Study questions: a nanobody against an aromatic ring hydroxylase

Target, aromatic ring hydroxylase from Spirochaetota (possibly one domain of it): MAMASDQDIEDALYDVIDPELNMNIVDLGLVYRTHVAEGNIAEVDFTLTYPGCPLGDSIAADIVAQIKKQTDVTEVRANIVWHPPWSHEMMSENARLLMGYPI
Starting nanobody (VHH), with each chain numbered sequentially: QVQLQESGGGLVQAGGSLRLSCAASGYTVSDYVMGWYRQAPGKEREFVAAINRDGITYYADSVKGRFTISRDNAKNTVYLQMNSLKPEDTAVYYCAALDYVTLRYDYWGQGTQVTVSS

Modelled complex:
Amino acid sequence: MAMASDQDIEDALYDVIDPELNMNIVDLGLVYRTHVAEGNIAEVDFTLTYPGCPLGDSIAADIVAQIKKQTDVTEVRANIVWHPPWSHEMMSENARLLMGYPI
Amino acid sequence: QVQLQESGGGLVQAGGSLRLSCAASGYTVSDYVMGWYRQAPGKEREFVAAINRDGITYYADSVKGRFTISRDNAKNTVYLQMNSLKPEDTAVYYCAALDYVTLRYDYWGQGTQVTVSS
Repeated sequence: MAMASDQDIEDALYDVIDPELNMNIVDLGLVYRTHVAEGNIAEVDFTLTYPGCPLGDSIAADIVAQIKKQTDVTEVRANIVWHPPWSHEMMSENARLLMGYPI
Repeated sequence: QVQLQESGGGLVQAGGSLRLSCAASGYTVSDYVMGWYRQAPGKEREFVAAINRDGITYYADSVKGRFTISRDNAKNTVYLQMNSLKPEDTAVYYCAALDYVTLRYDYWGQGTQVTVSS
């Protein structure tokens, strides 16, 4: 099969759900970077809605699981990053509609 | 099968009023974000109004203060009350439902024409 694309990685992340908010991490604006590096290795930089959130490891594990399930990448590197700090303005317009934030 | 059916469109003079209805079958309107979009000839479809599961409402700036979205859960119907209509409100109006899992507008009606004459 053809090597995975950056878009293939992002598409898989729509199935990764933040269990506190019951919403996918892409629409929450938690995914800062997706990239397929040399060697068909998926790299994902993601954040959490606040520092100290206990869900970091479980979300990282789900990122790895969904990307491996839906693509043929050889490895997944899921990195928690904290800059820029997340805010609700990073959510998609439809996510803000659902949650009651300004659009 | 999920279906949305708009009604209530027509021809109205500027300054007049219309109420659009969107009847849903196959699911409950209070479980979703329900929205109204419109499309004038030669233009892209644009957002008009929405109401979310908690009853929070949103309006495009161009209609704010003139249009009111509401929901009747007993009739499984969403309404758009359009007052002080202007010729630039002329468009096909579409009802749509946002799926809270996919966060896409997966369900659309066929549209109802609103024509505002000067």
Every structure and every effect on binding described here comes from a structure prediction model scoring the interface, not from a laboratory measurement.

What happens when the starting design, the first baseline, takes four mutations together: R53Y and I56P in CDR2, L98M and Y100K in CDR3? In the baseline, binder L98 packs against target N94 and Y100 against target L98, while R53 and I56 only graze target L98 and G100.
Result: Predicted binding is strongly reduced, and the baseline stays. The model no longer places the nanobody with confidence, so no new contacts can be read. Swapping an aromatic ring for a charged lysine beside a target leucine may contribute, but the four changes can't be separated.

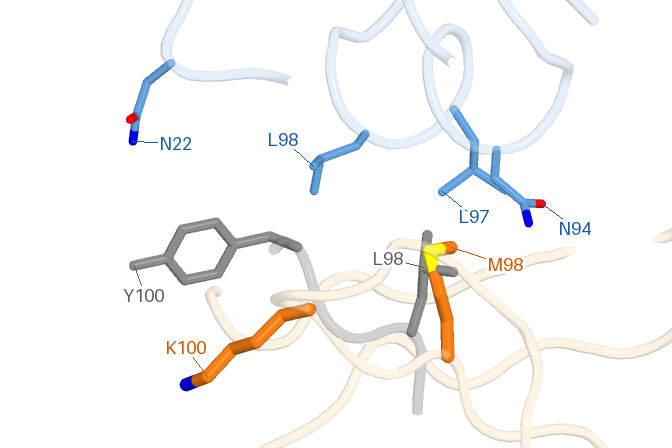
L98M and Y100K with target N22, N94, L97 and L98; the old side chains are gray, the new ones orange and the target's residues blue. Each close-up shows one of several predicted models, with close polar atoms joined by dashes; some don't hold up in repeat predictions, and the text doesn't count them.

Does CDR3 position 98 tolerate a small polar residue? This candidate carries only L98S, replacing the leucine that packs on target N94.
Result: The candidate is far inferior by the score, and the baseline is kept. Confidence in the binding pose is lost. Serine is smaller and more polar than leucine, so it probably fills this spot poorly.

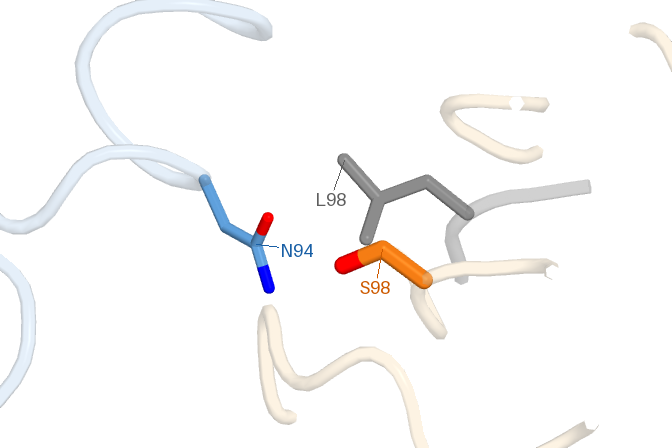
L98S, shown with target N94.

What if Y100, the CDR3 tyrosine packed against target L98, becomes a much smaller threonine? The single mutation is Y100T.
Result: Predicted binding is improved, and Y100T enters the baseline. T100 still packs on target L98, and binder R53 now packs there too. A large aromatic ring seems unnecessary at this position.

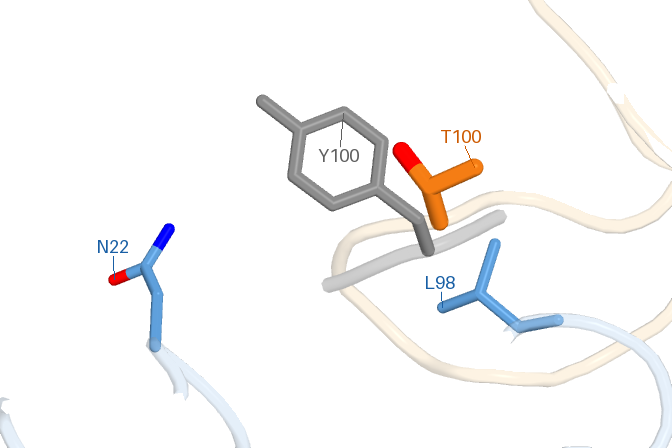
Y100T, shown with target N22 and L98.

Near the end of CDR3, Y105 makes only slight contact with target N94 and L97. How does the baseline respond to Y105L?
Result: This one is inferior by the score, so Y105 remains. L105 keeps no lasting contact with the target. Leucine has neither the ring nor the polar group of tyrosine, and that loss may matter here.

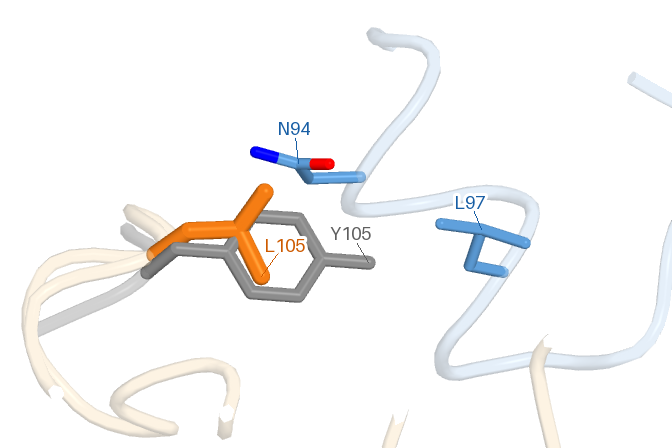
Y105L, shown with target N94 and L97.

Can four contact positions change at once? The mutations are N52I, R53L and Y58D in CDR2, with L103H in CDR3. In the baseline, the N52 side chain H-bonds to the backbone of target L97, and R53 packs on target L98. Y58 H-bonds to the backbone of target R96 and Y101 and packs on L97 and I103. L103 packs on target M23, D27 and A95, and its own backbone H-bonds to target N94.
Result: Predicted binding drops sharply, and the baseline is unchanged. No dependable pose remains. N52I removes a side chain able to H-bond, and Y58D puts a charge where a ring packed on nonpolar residues; either could hurt, but the blame can't be divided.

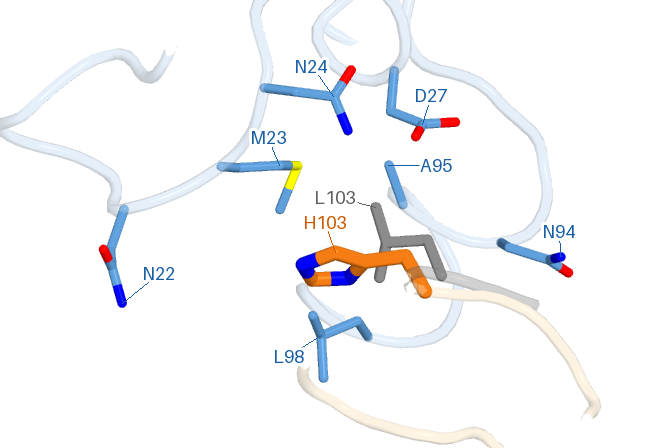
L103H laid onto the earlier design's pose, with target N22, M23, N24, D27, N94, A95 and L98.

Position 98 of the binder again: would an aromatic side chain serve against target N94? The candidate is L98F.
Result: It is far inferior by the score, and L98 stays in the baseline. The predicted complex loses its confident arrangement. Phenylalanine is nonpolar like leucine but bulkier, so size may be the problem.

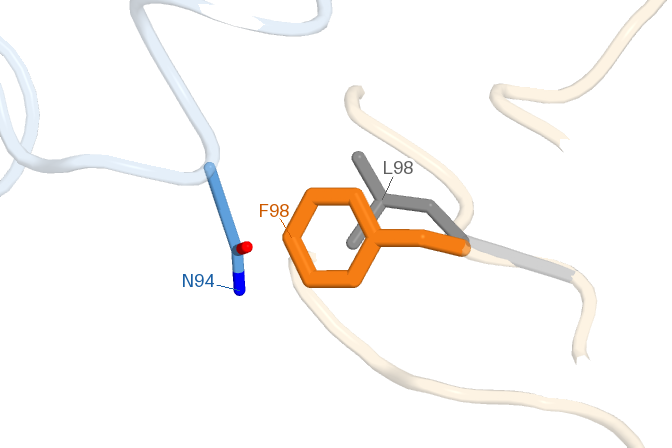
L98F laid onto the earlier design's pose, with target N94.

T102, in CDR3, lightly touches target D27. What does T102V do?
Result: Predicted binding is reduced, and T102 is retained. V102 still touches D27 lightly and adds a slight contact with target N24. These contacts don't explain the decline.

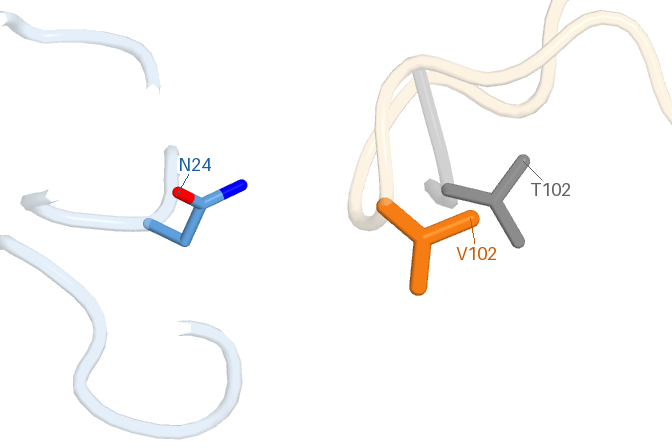
T102V, shown with target N24.

Y105 still has only marginal contact with target N94 and L97. What if it becomes a larger aromatic residue, through Y105W?
Result: The candidate is superior by the score, and W105 joins the baseline. W105 forms an H-bond to target N94, while Y58 gains one to the backbone of target L97. Tryptophan combines a broad ring with a polar NH group, which plausibly suits a site offering both an asparagine and a leucine.

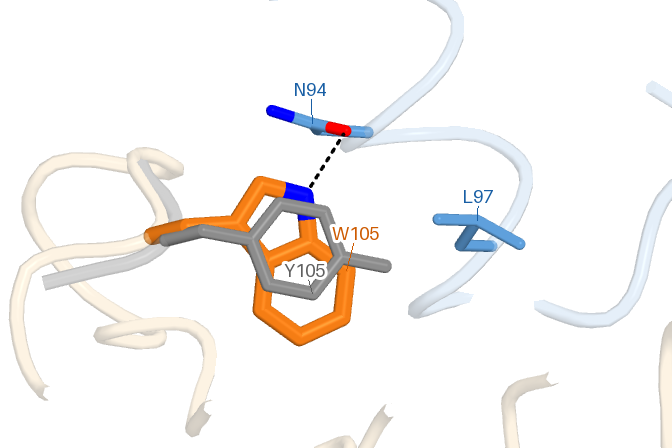
Y105W, shown with target N94 and L97.

Could bulkier CDR2 residues strengthen the interface? The candidate combines A50W, N52W and Y58I with V101L in CDR3. A50 and V101 make minor contacts with target L97 and N24. N52 H-bonds to the backbone of target L97; Y58 does the same with L97 and Y101, and packs on L97, G100 and I103.
Result: Predicted binding is strongly reduced, and the baseline holds. The pose can't be trusted, so contacts are unknown. Two added tryptophans may simply be too large, though no single mutation is isolated.

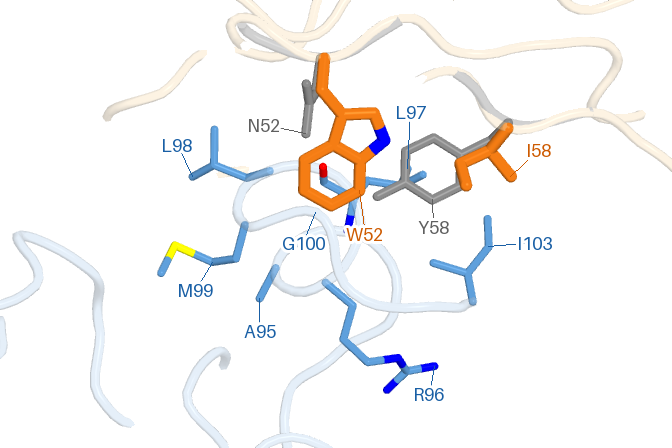
N52W and Y58I laid onto the earlier design's pose, with target A95, R96, L97, L98, M99, G100 and I103.

What follows from trimming several side chains together, with Y58V, L98S, L103V and R104T? Y58 has the H-bonds and packing just described, binder L98 packs on target N94, and R104 only brushes N94. L103 packs on target M23, D27 and A95, with its backbone H-bonded to N94.
Result: The candidate is far inferior by the score, and none of its mutations is carried forward. Again, no reliable pose emerges. L98S was just as damaging by itself, so it may be enough to account for this; the other three remain unjudged.

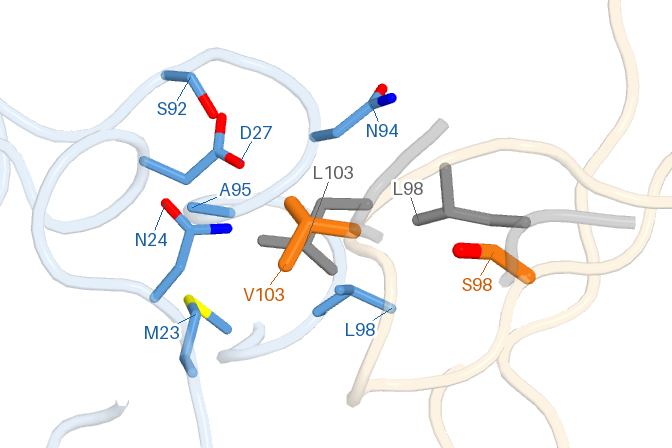
L103V and L98S, shown with target M23, N24, D27, S92, N94, A95 and L98.

In the present baseline, T100 makes slight contact with target N22 and L98. Is a nonpolar residue of similar size any different? The mutation is T100V.
Result: Predicted binding is essentially unchanged, and T100 stays. V100 packs on target L98, as a nonpolar side chain beside a leucine might, yet the extra packing brings no visible gain.

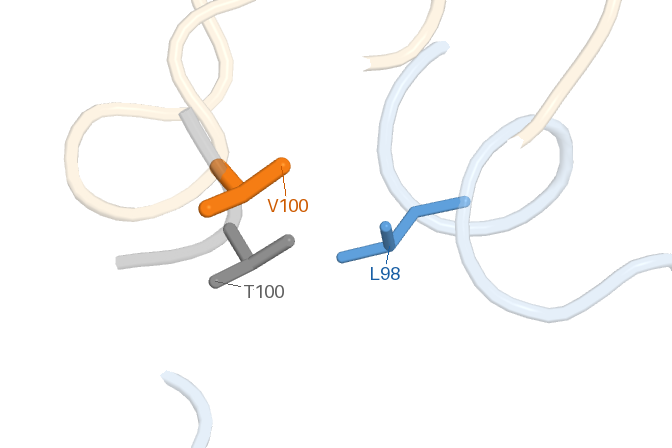
T100V, shown with target L98.

How does the baseline take R53T and Y58D in CDR2 together with L98I and T102L in CDR3? R53 and T102 have only slight contacts, with target L98 and with N24 and D27. Y58 H-bonds to the backbone of target L97 and Y101 and packs on L97, G100 and I103; binder L98 packs on N94.
Result: Predicted binding falls steeply, and the baseline survives intact. The model settles on no confident placement. Aspartate's charge is a poor match for the nonpolar surroundings of position 58, but L98I or another change could be equally responsible.

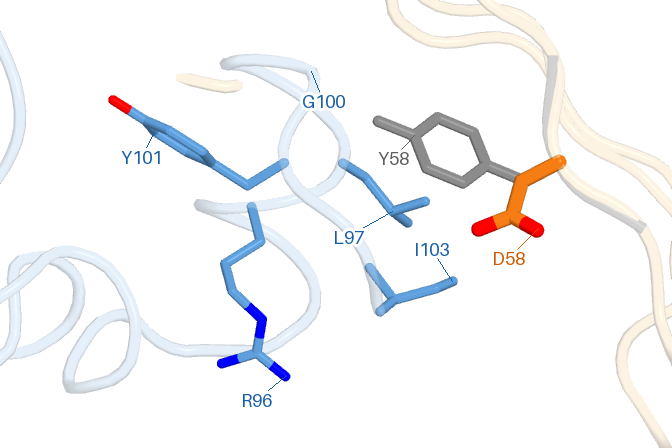
Y58D laid onto the earlier design's pose, with target R96, L97, G100, Y101 and I103.

V33, in CDR1, packs on target L98. Would a far larger nonpolar surface, V33W, do better?
Result: It is far inferior by the score, so V33 is kept. The nanobody is no longer confidently docked. The likeliest reason is bulk: tryptophan is much larger than valine.

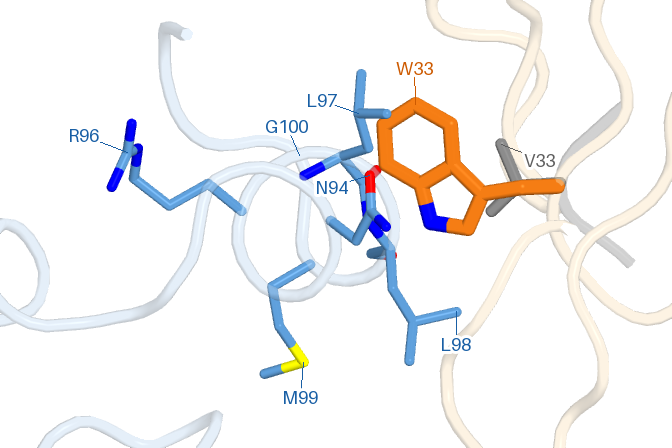
V33W laid onto the earlier design's pose, with target N94, R96, L97, L98, M99 and G100.

Is threonine, branched but partly polar, acceptable in place of binder L98, which packs on target N94? The candidate is L98T.
Result: Predicted binding is again strongly reduced, and L98 remains in the baseline. Confidence in the pose disappears. Threonine is shorter and more polar than leucine, which may leave this contact underfilled.

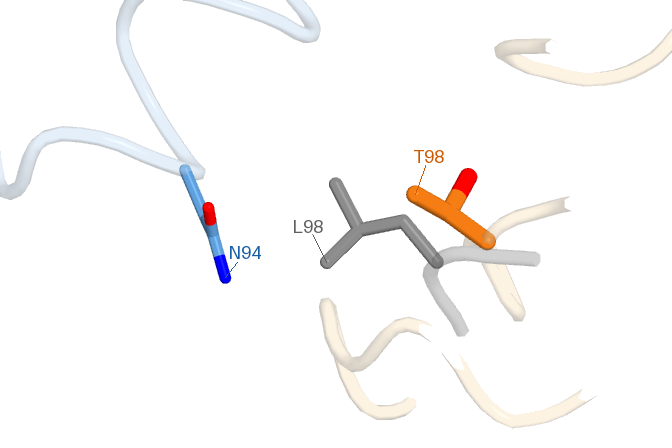
L98T, shown with target N94.

What do V33I, N52Y, T100I and L103H do in combination? V33 packs on target L98, N52 H-bonds to the backbone of L97, and T100 lightly touches N22 and L98. L103 packs on M23, D27 and A95 while its backbone H-bonds to N94.
Result: The candidate is far inferior by the score, and the baseline stands. No contacts can be assigned with confidence. Histidine is more polar than the leucine it replaces, a possible weakness, but the combination hides each mutation's share.

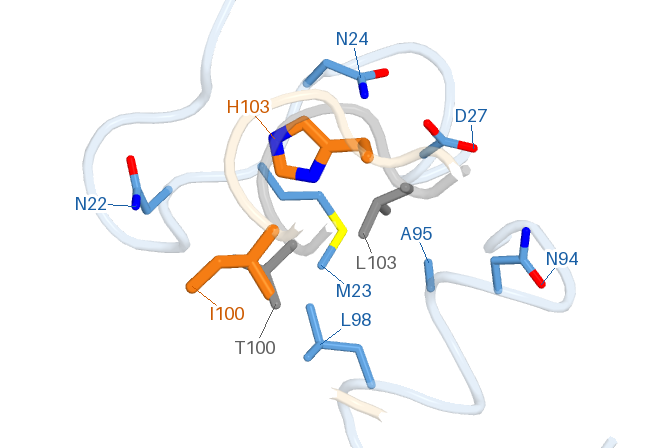
L103H and T100I laid onto the earlier design's pose, with target N22, M23, N24, D27, N94, A95 and L98.

Can position 100 hold a longer polar side chain? T100Q replaces the threonine that lightly touches target N22 and L98.
Result: Predicted binding is about the same, and T100 is retained. Q100 keeps no steady contact with the target, which suggests that this side chain contributes little in this baseline.

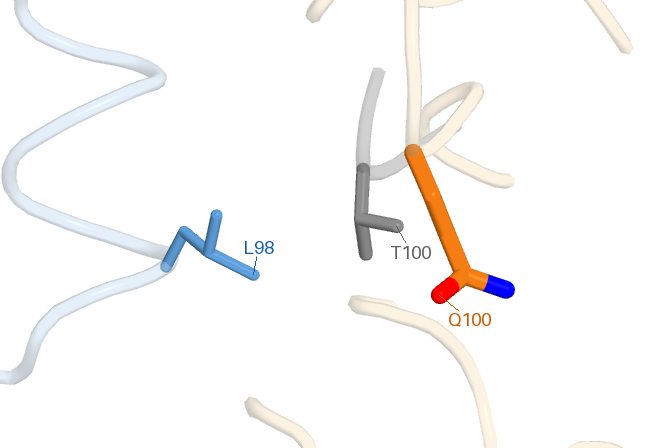
T100Q, shown with target L98.

What happens with R53I and Y58I in CDR2 plus L103V and D106Q in CDR3? R53 grazes target L98, and D106 has no steady contact. Y58 H-bonds to the backbone of target L97 and Y101 and packs on L97, G100 and I103. L103 packs on M23, D27 and A95, with its backbone H-bonded to N94.
Result: Predicted binding is improved, and all four mutations enter the baseline. I58 gives up the H-bonds but packs on target L97, G100 and Y101. V103 packs on D27, N94 and A95 and keeps its backbone H-bond to N94. I53 and Q106 make no steady contact. Elsewhere, F47 now packs on L97, the N52 H-bond moves from the backbone of L97 to that of L98, and R104 H-bonds to Y14. Nonpolar packing by I58 may offset its lost H-bonds, but the gain belongs to the group.

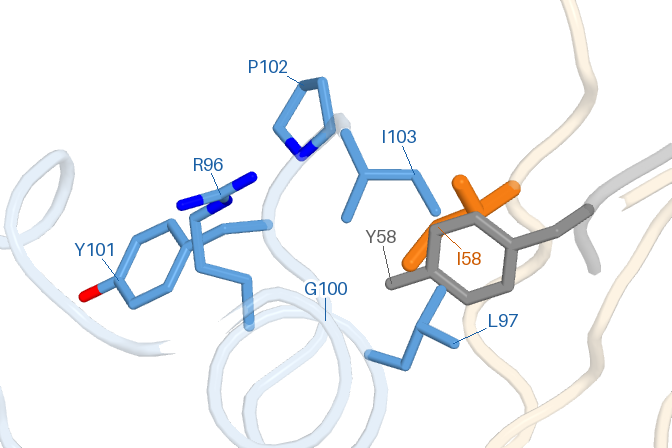
Y58I, shown with target R96, L97, G100, Y101, P102 and I103.

How does this baseline respond to V33Q, I58M, T100N and T102N? V33 and T100 pack on target L98, I58 packs on L97, G100 and Y101, and T102 barely meets D27.
Result: The candidate is far inferior by the score, and the baseline is unchanged. The predicted pose is lost. Polar glutamine in place of valine beside a leucine is one plausible cause, though the four mutations were not tested apart.

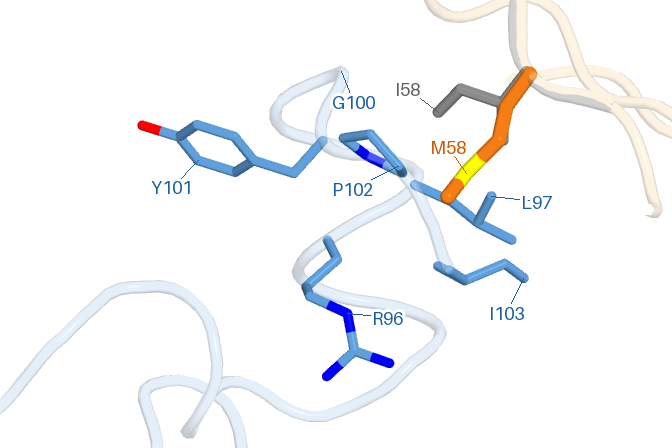
I58M laid onto the earlier design's pose, with target R96, L97, G100, Y101, P102 and I103.

The overall best is therefore the baseline carrying Y100T, Y105W, R53I, Y58I, L103V and D106Q. By the score it is far superior to the starting design, though the model's confidence in its interface is only moderate.
Final design: QVQLQESGGGLVQAGGSLRLSCAASGYTVSDYVMGWYRQAPGKEREFVAAINIDGITIYADSVKGRFTISRDNAKNTVYLQMNSLKPEDTAVYYCAALDTVTVRWQYWGQGTQVTVSS

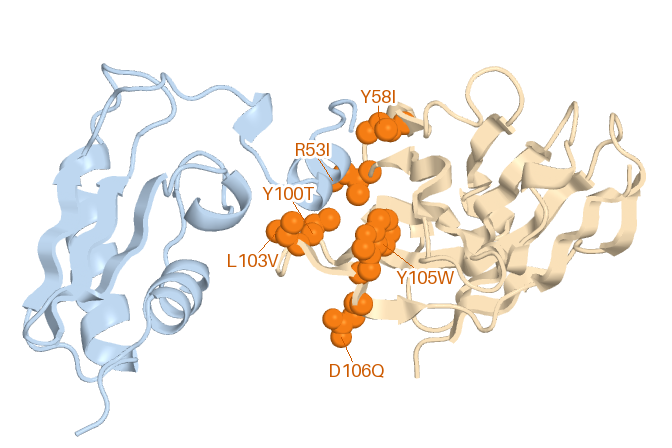
The whole final complex, with the target pale blue, the binder pale orange and the side chains that differ from the start as orange spheres.

What does this target want from a binder? The predictions favor a mostly nonpolar surface against the target's 94–103 stretch, with a few well-placed polar contacts. Binder position 98 is the strictest: keep leucine, since serine, phenylalanine and threonine each fail alone, and methionine and isoleucine appear only in failed groups. At 33, keep a compact nonpolar valine and avoid tryptophan; isoleucine and glutamine remain unresolved.

Position 105 favors tryptophan, which is predicted to H-bond to target N94 and pack on L97; tyrosine scores lower, and leucine lower still. Position 100 is permissive: threonine beats tyrosine, while valine and glutamine match threonine. At 102, threonine is preferred to valine, for reasons the contacts don't show.

Other lessons are less certain. N52 keeps a side-chain H-bond to the target's backbone, and every group replacing it fails. Isoleucine at 58 and valine at 103 work in the final combination, yet each also appears in a failed group, so context matters. Aspartate at 58 and histidine at 103 occur only in failures and are best avoided. R104 is worth keeping for its predicted H-bond to target Y14 and salt bridge with D27, although its replacement was never tested alone.